Designing a minibinder against a plant MuDR transposase domain protein

The target is a transposase MuDR plant domain-containing protein from the Triticeae, and we may be looking at just one domain of it.

Here is the target sequence: MKASIADVDACVADIDEDLLADAALPVPDHMPEEDHFWYDKEHPVIEEGSLFRSMNEFRMLIRTFAIRGKFDIKIKDSDTTRFLGHCKGNACPWRITARTIEDGKTVRVNKIVKPHKCSSTAAVTTSMADQAWVAEKAMRYIQTEPNIGASELRKKLQAEYKCTIGYHTVNKGKERAKNSLYGTWGKSF

The site combines an acidic helical stretch near the target's N terminus, the long loop that follows, and some neighbouring strands. Our binder is a 64-residue miniprotein that meets this surface with two helices.

Here is the starting design: NLSRAEIIANIRRLKMILRRLKRMAFFVQREYSPGERRERLLRKITRTIFMAQRRILEYREMLQ

Modelled complex:
Amino acid sequence: MKASIADVDACVADIDEDLLADAALPVPDHMPEEDHFWYDKEHPVIEEGSLFRSMNEFRMLIRTFAIRGKFDIKIKDSDTTRFLGHCKGNACPWRITARTIEDGKTVRVNKIVKPHKCSSTAAVTTSMADQAWVAEKAMRYIQTEPNIGASELRKKLQAEYKCTIGYHTVNKGKERAKNSLYGTWGKSF
Amino acid sequence: NLSRAEIIANIRRLKMILRRLKRMAFFVQREYSPGERRERLLRKITRTIFMAQRRILEYREMLQ
């Protein structure tokens, strides 16, 4: 039964029905085929068996997942080959383990323990929005508005992700993103 | 119970399905207005991509 592809076929048919109902078939464009790992970086899906390009990519996606899910993760172990984290929520059993597979780079989610059982409403996610995460999410705002200040960027990010992020974290993330976008280019002049 | 040739054929078919799913995801991501419909559809597509990738990995392990 696990070796059957019939359940994949059924899921594709369900997607086809949705697209047809939206008058979106046929799908018109070719996509780059070099990228074997596609995910929605803004609304990531993280489930048992999910595969990700690298541990760095997984770490970024899990932070976005937690921020949008309004919970915080305590990372108990994370290196180039493994990630172990659990929800910081009071008495919450949610936890995740992920490891690289035999190629030493592709990451598989091995276990997710049960849905959240947090005792209150949503948790604040300030520890998940670190400098690296801010740098990643700030890119499009900086590309659109290169002179954006840290205060305005902070306002945009907090509105988009519905979380609280410290000014210093945003300022350092902005500088990191600008260096990534313009660092080499600035030296050329 | 699957022969080696049947496993290879299943892998090839799943790779074709993956290409189609990725085209759908890029199309929905670019053409749909932001909102709940777009998010739900991308989530369905993404889950199906993960299923197909996991199935390919399982079939490859059977060839070893």

Every structure and binding effect we discuss comes from computation, with nothing measured. Each variant mutates the best binder so far, the current lead, and is compared with it.

1. We begin with F26->K + F50->R + L57->I. F26, in the first helix, rests on target M31 and W38. In the second helix, F50 lies against target V45, S50 and F52, while L57 grazes target R108. The resulting complex is predicted to be looser than with the starting design. No reliable structure emerges, so we can only suspect that trading aromatic rings for charges costs useful packing.

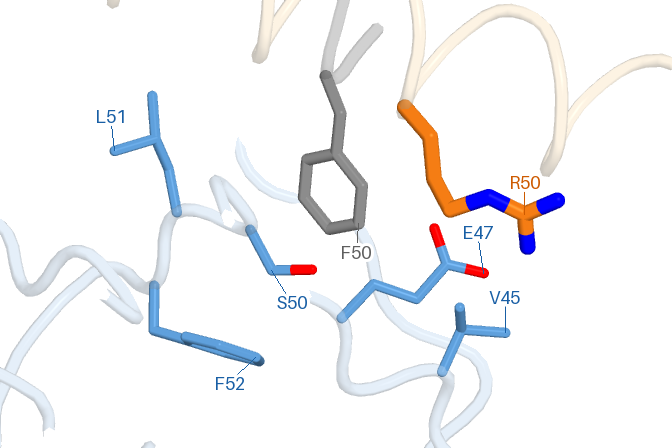
F50->R near target V45, S50 and F52, with the old side chain in gray, the new one in orange and target residues in blue. Only one of the repeated predictions is pictured each time, with dashes for its possible hydrogen bonds; the text counts only contacts that most of the models share.

2. I17->N + M24->V alters the first helix, where I17 touches target V8 and M24 touches target L19. This is computed to be a strongly affinity-reducing change. The binder cannot be placed with confidence, but a polar asparagine and a shorter valine plausibly cover these hydrophobic target residues less well.

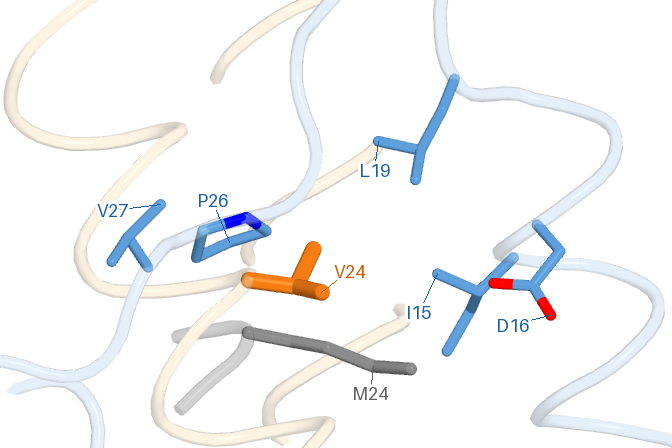
M24->V beside target I15, D16 and L19.

3. In T46->F + T48->W, we replace second-helix threonines that touch target V45 and C11, respectively. If these mutations are made, binding is expected to be comparable. F46 now meets target W38, Y39 and D40, and W48 meets target D14, I15 and D16. The binder shifts, gaining some contacts and losing others, including its R20 salt bridge to target D16. The gains and losses may cancel, and we keep the starting design.

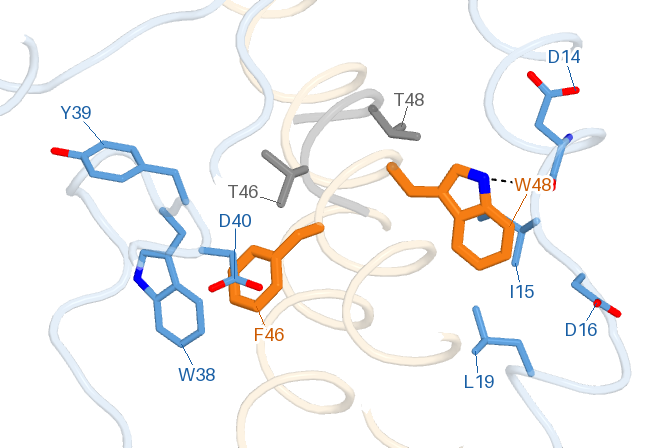
T48->W and T46->F with target D14, I15, D16, W38, Y39 and D40.

4. Next is T48->V + R54->S, both in the second helix. T48 sits on target C11, and R54 skims the target from E48 to L51. In this variant, the predicted bond with the target is weaker than in the current lead. There is no dependable structure to explain why.

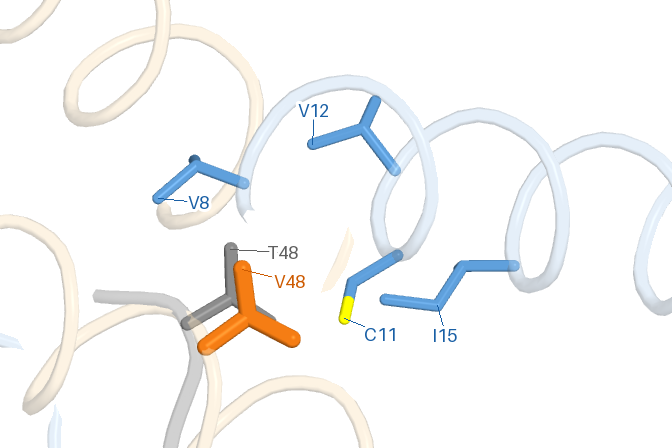
T48->V among target V8, C11, V12 and I15.

5. Consider R13->P + V28->K + E39->F. R13, in the first helix, leans on target I5 and forms a salt bridge with target D9. V28 and E39 only brush target L19 and H43, respectively. The modelled complex is much looser than with the current lead. Its geometry is uncertain, but proline cannot keep the salt bridge and tends to disrupt helices, making it a reasonable suspect among the three.

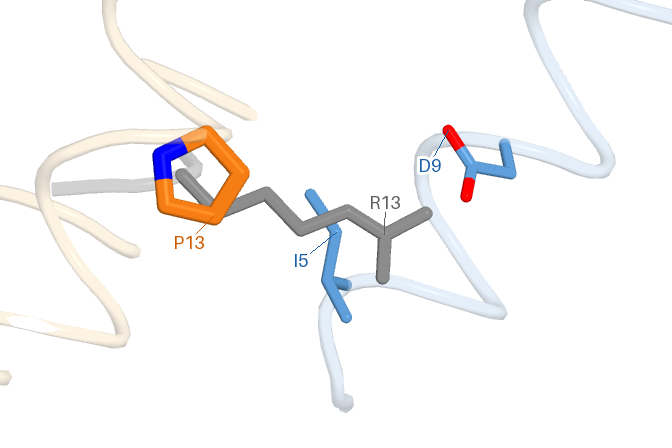
R13->P next to target I5 and D9.

6. Now take R19->I + F26->E + E61->R. In the first helix, R19 pairs with target E33 and F26 rests on target M31 and W38. Late in the second helix, E61 sits near the similarly charged target E102. This is computed to be a strongly affinity-enhancing change, and it becomes the current lead. I19 settles against target P32, E26 hardly reaches target W38, and R61 forms a salt bridge with target E102. Binder R54 also gains a hydrogen bond to the backbone of target G49. Turning repulsion into attraction probably helps, though we cannot divide the credit.

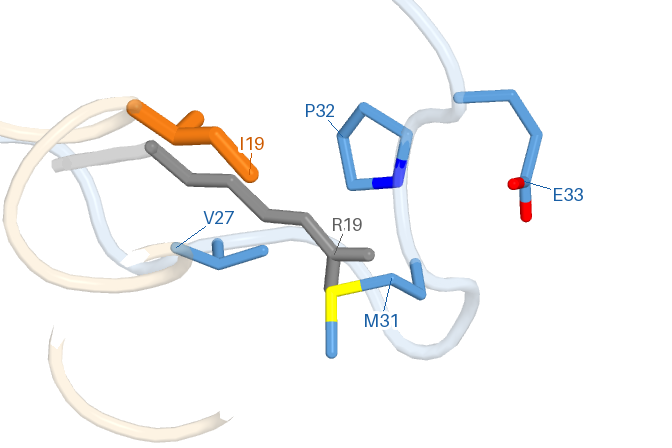
R19->I alongside target M31, P32 and E33.

7. K22->Y + Q53->M involves both helices. K22 lies against target W38, while Q53 touches target F37 and L51 and hydrogen bonds to the backbone of target H36. With these mutations, binding is expected to be far poorer. We have no trustworthy pose, but methionine cannot replace that hydrogen bond, and tyrosine may crowd the target loop.

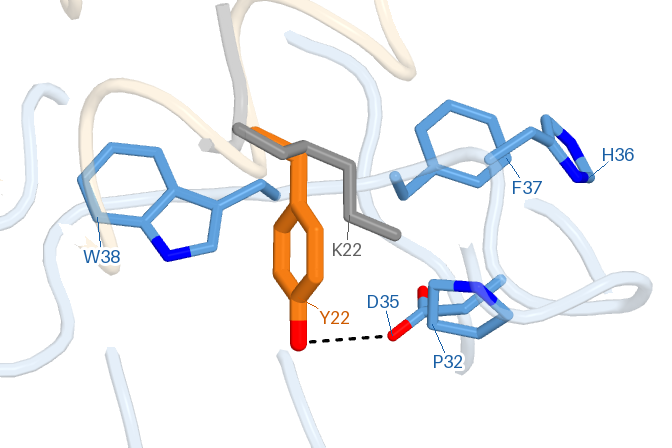
K22->Y near target H36, F37 and W38.

8. In R20->K + K22->H, the original first-helix residues make a salt bridge to target D16 and a contact with target W38, respectively. The predicted association is weaker than in the current lead. Yet K20 keeps the bridge and reaches target V12, while H22 touches target P32 and W38. The contacts do not explain this result.

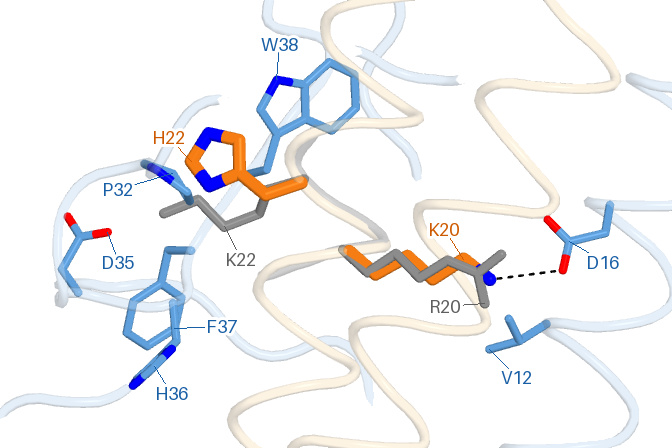
K22->H and R20->K with target V12, D16, P32 and W38.

9. We stay in the first helix for I19->R + K22->D + F27->R. I19 touches target P32, K22 touches target W38, and F27 has no consistent partner. The complex is predicted to be much looser than with the current lead. No pose is reliable, although an aspartate at position 22 could sit poorly beside this acidic target loop.

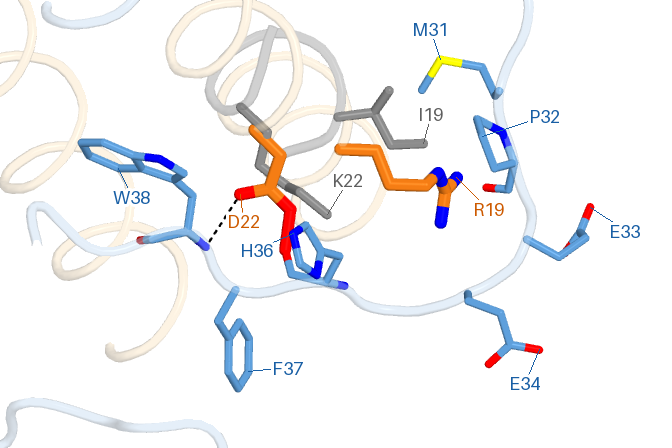
I19->R and K22->D beside target P32, E33, E34 and W38.

10. With R23->M + F50->I, we change a first-helix arginine touching target P28 and the ring covering target V45, S50 and L51. This is modelled as an affinity-reducing change. M23 extends along target P26, V27 and P28, but I50 retains only target S50, and binder R54 loses its hydrogen bond to target G49. The smaller side chain at position 50 may leave that patch poorly covered.

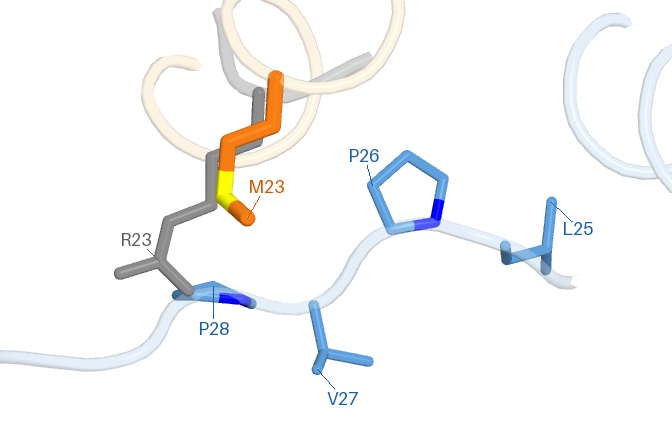
R23->M along target L25, P26, V27 and P28.

11. Next comes L18->Q + R47->H. L18, in the first helix, contacts target H36, and R47, in the second, forms a salt bridge with target E47. If we make both mutations, binding is expected to be far poorer. Q18 still touches target H36, while H47 contacts target E47 with a hydrogen bond in place of the bridge. Binder L42, R54 and L57 also lose contacts. A shorter, mostly neutral histidine is probably a poor substitute here, though the added polarity at position 18 may contribute.

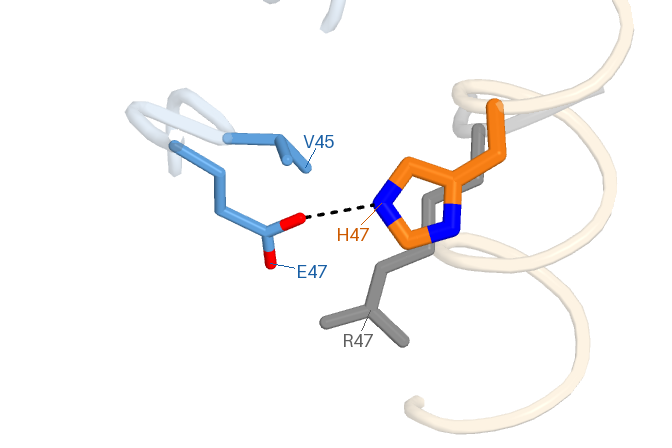
R47->H next to target V45 and E47.

12. T46->Q + F50->Y changes two second-helix neighbours of target V45, with F50 also touching target S50 and L51. In this variant, the predicted bond with the target is stronger than in the current lead, so we carry both forward. Q46 lies against target W38 and hydrogen bonds to the backbone of target D40 and V45. Y50 preserves the ring's contacts and adds its own hydrogen bond to the backbone of target V45. Both seem to satisfy exposed backbone groups without sacrificing packing.

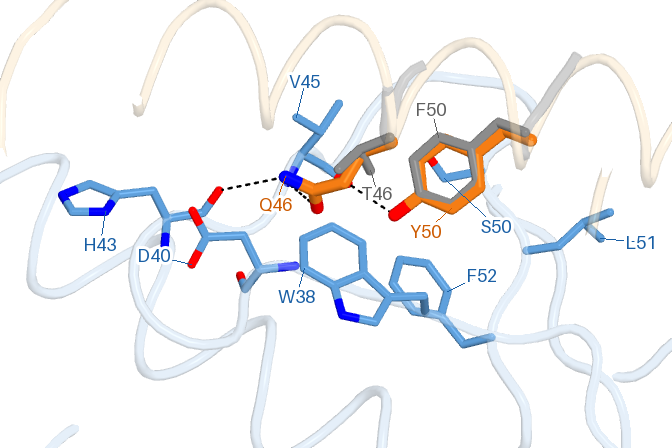
F50->Y and T46->Q among target W38, D40, V45, S50 and L51.

13. On the same helix, we try R43->I + M51->A. R43 contacts target V45, and M51 rests on target D7, V8 and C11. The complex is predicted to be tighter, and this becomes the current lead. I43 keeps the contact with target V45, A51 just grazes target V8, and binder R37 gains a salt bridge to target D22. Isoleucine may suit its nonpolar partner, and alanine may let the helix settle, but neither effect is isolated.

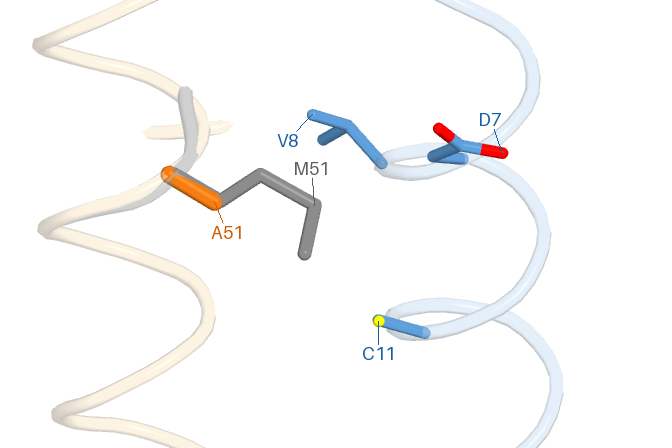
M51->A opposite target D7, V8 and C11.

14. R13->I + L18->M returns us to the first helix. R13 touches target I5 and pairs with target D9, while L18 touches target H36. This is computed to be an affinity-reducing change. I13 and M18 preserve the packing, but the salt bridge disappears, which offers a plausible explanation.

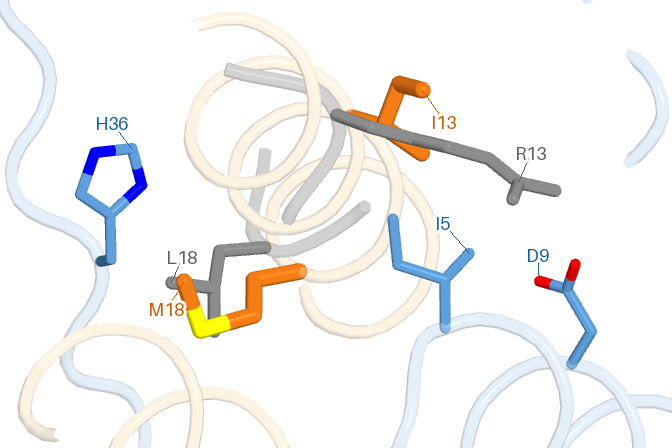
R13->I and L18->M with target I5, D9 and H36.

15. Now consider Y32->Q + R40->F. Y32, in the binder's connecting loop, touches target L19 and hydrogen bonds to target D22. R40, in the second helix, pairs with target D18. With these mutations, binding is expected to be comparable, and the current lead stays. Q32 now meets target I5, F40 finds no steady partner, and binder R13 and R20 lose their salt bridges. The contacts do not tell us why these losses are tolerated, so we should be cautious about calling any one bridge essential.

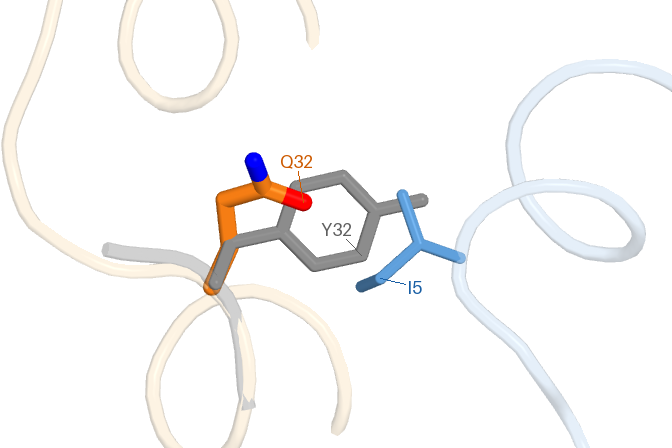
Y32->Q near target I5, with the old binder laid onto the new pose.

16. In R13->M + L42->V + R47->N, the two arginines start out paired with target D9 and E47, respectively, and L42, in the second helix, lightly brushes target W38 and D40. The predicted association is much weaker than in the current lead. V42 makes fuller contact with those two residues, but M13 has no stable partner and N47 scarcely reaches target V45 and E47. Losing both charge pairs probably outweighs the added packing.

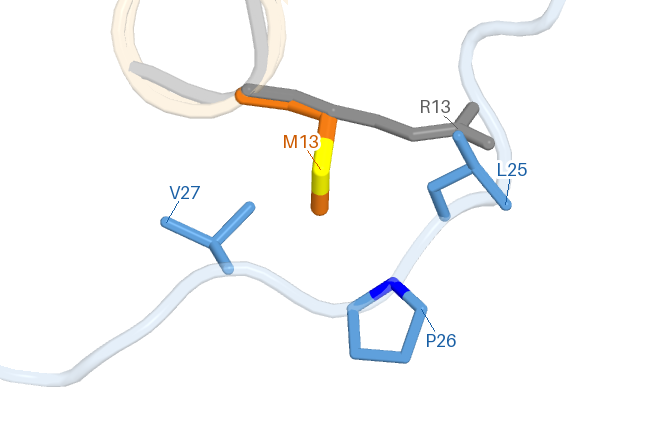
R13->M with target L25, P26 and V27, the old binder being overlaid on the new pose.

The best design overall is variant 13, which carries R19->I + F26->E + R43->I + T46->Q + F50->Y + M51->A + E61->R. It is predicted to bind far better than the starting design, and its interface is modelled with confidence.

Here is its sequence: NLSRAEIIANIRRLKMILIRLKRMAEFVQREYSPGERRERLLIKIQRTIYAAQRRILEYRRMLQ

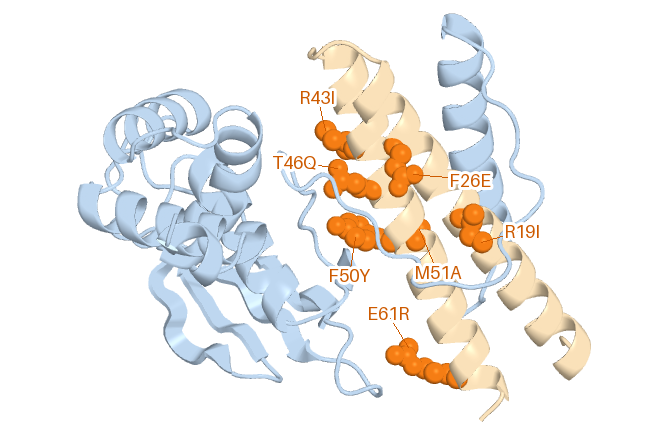
The whole final complex, with the target in pale blue, the binder in pale orange and side chains that differ from the start as orange spheres.

So what does this target want? The predictions favor positive side chains facing its acidic residues: binder R13, R47 and R61 opposite target D9, E47 and E102. They also favor hydrophobic cover, with binder I17 and M24 against target V8 and L19, binder I19 against target P32, and binder I43 against target V45.

Along the target's loop and strands, the predictions favor side chains that both pack and hydrogen bond to backbone, namely binder Q46, Y50, Q53 and R54. Lysine remains the preferred residue at binder position 22, beside target W38, while position 51 can be small and position 26 need not be aromatic.

The predictions argue against removing the charge at binder position 13 or 47, losing the ring at 50, placing an acid opposite target E102, or putting proline in the first helix. Because every variant combines mutations, each of these single-position preferences remains an inference.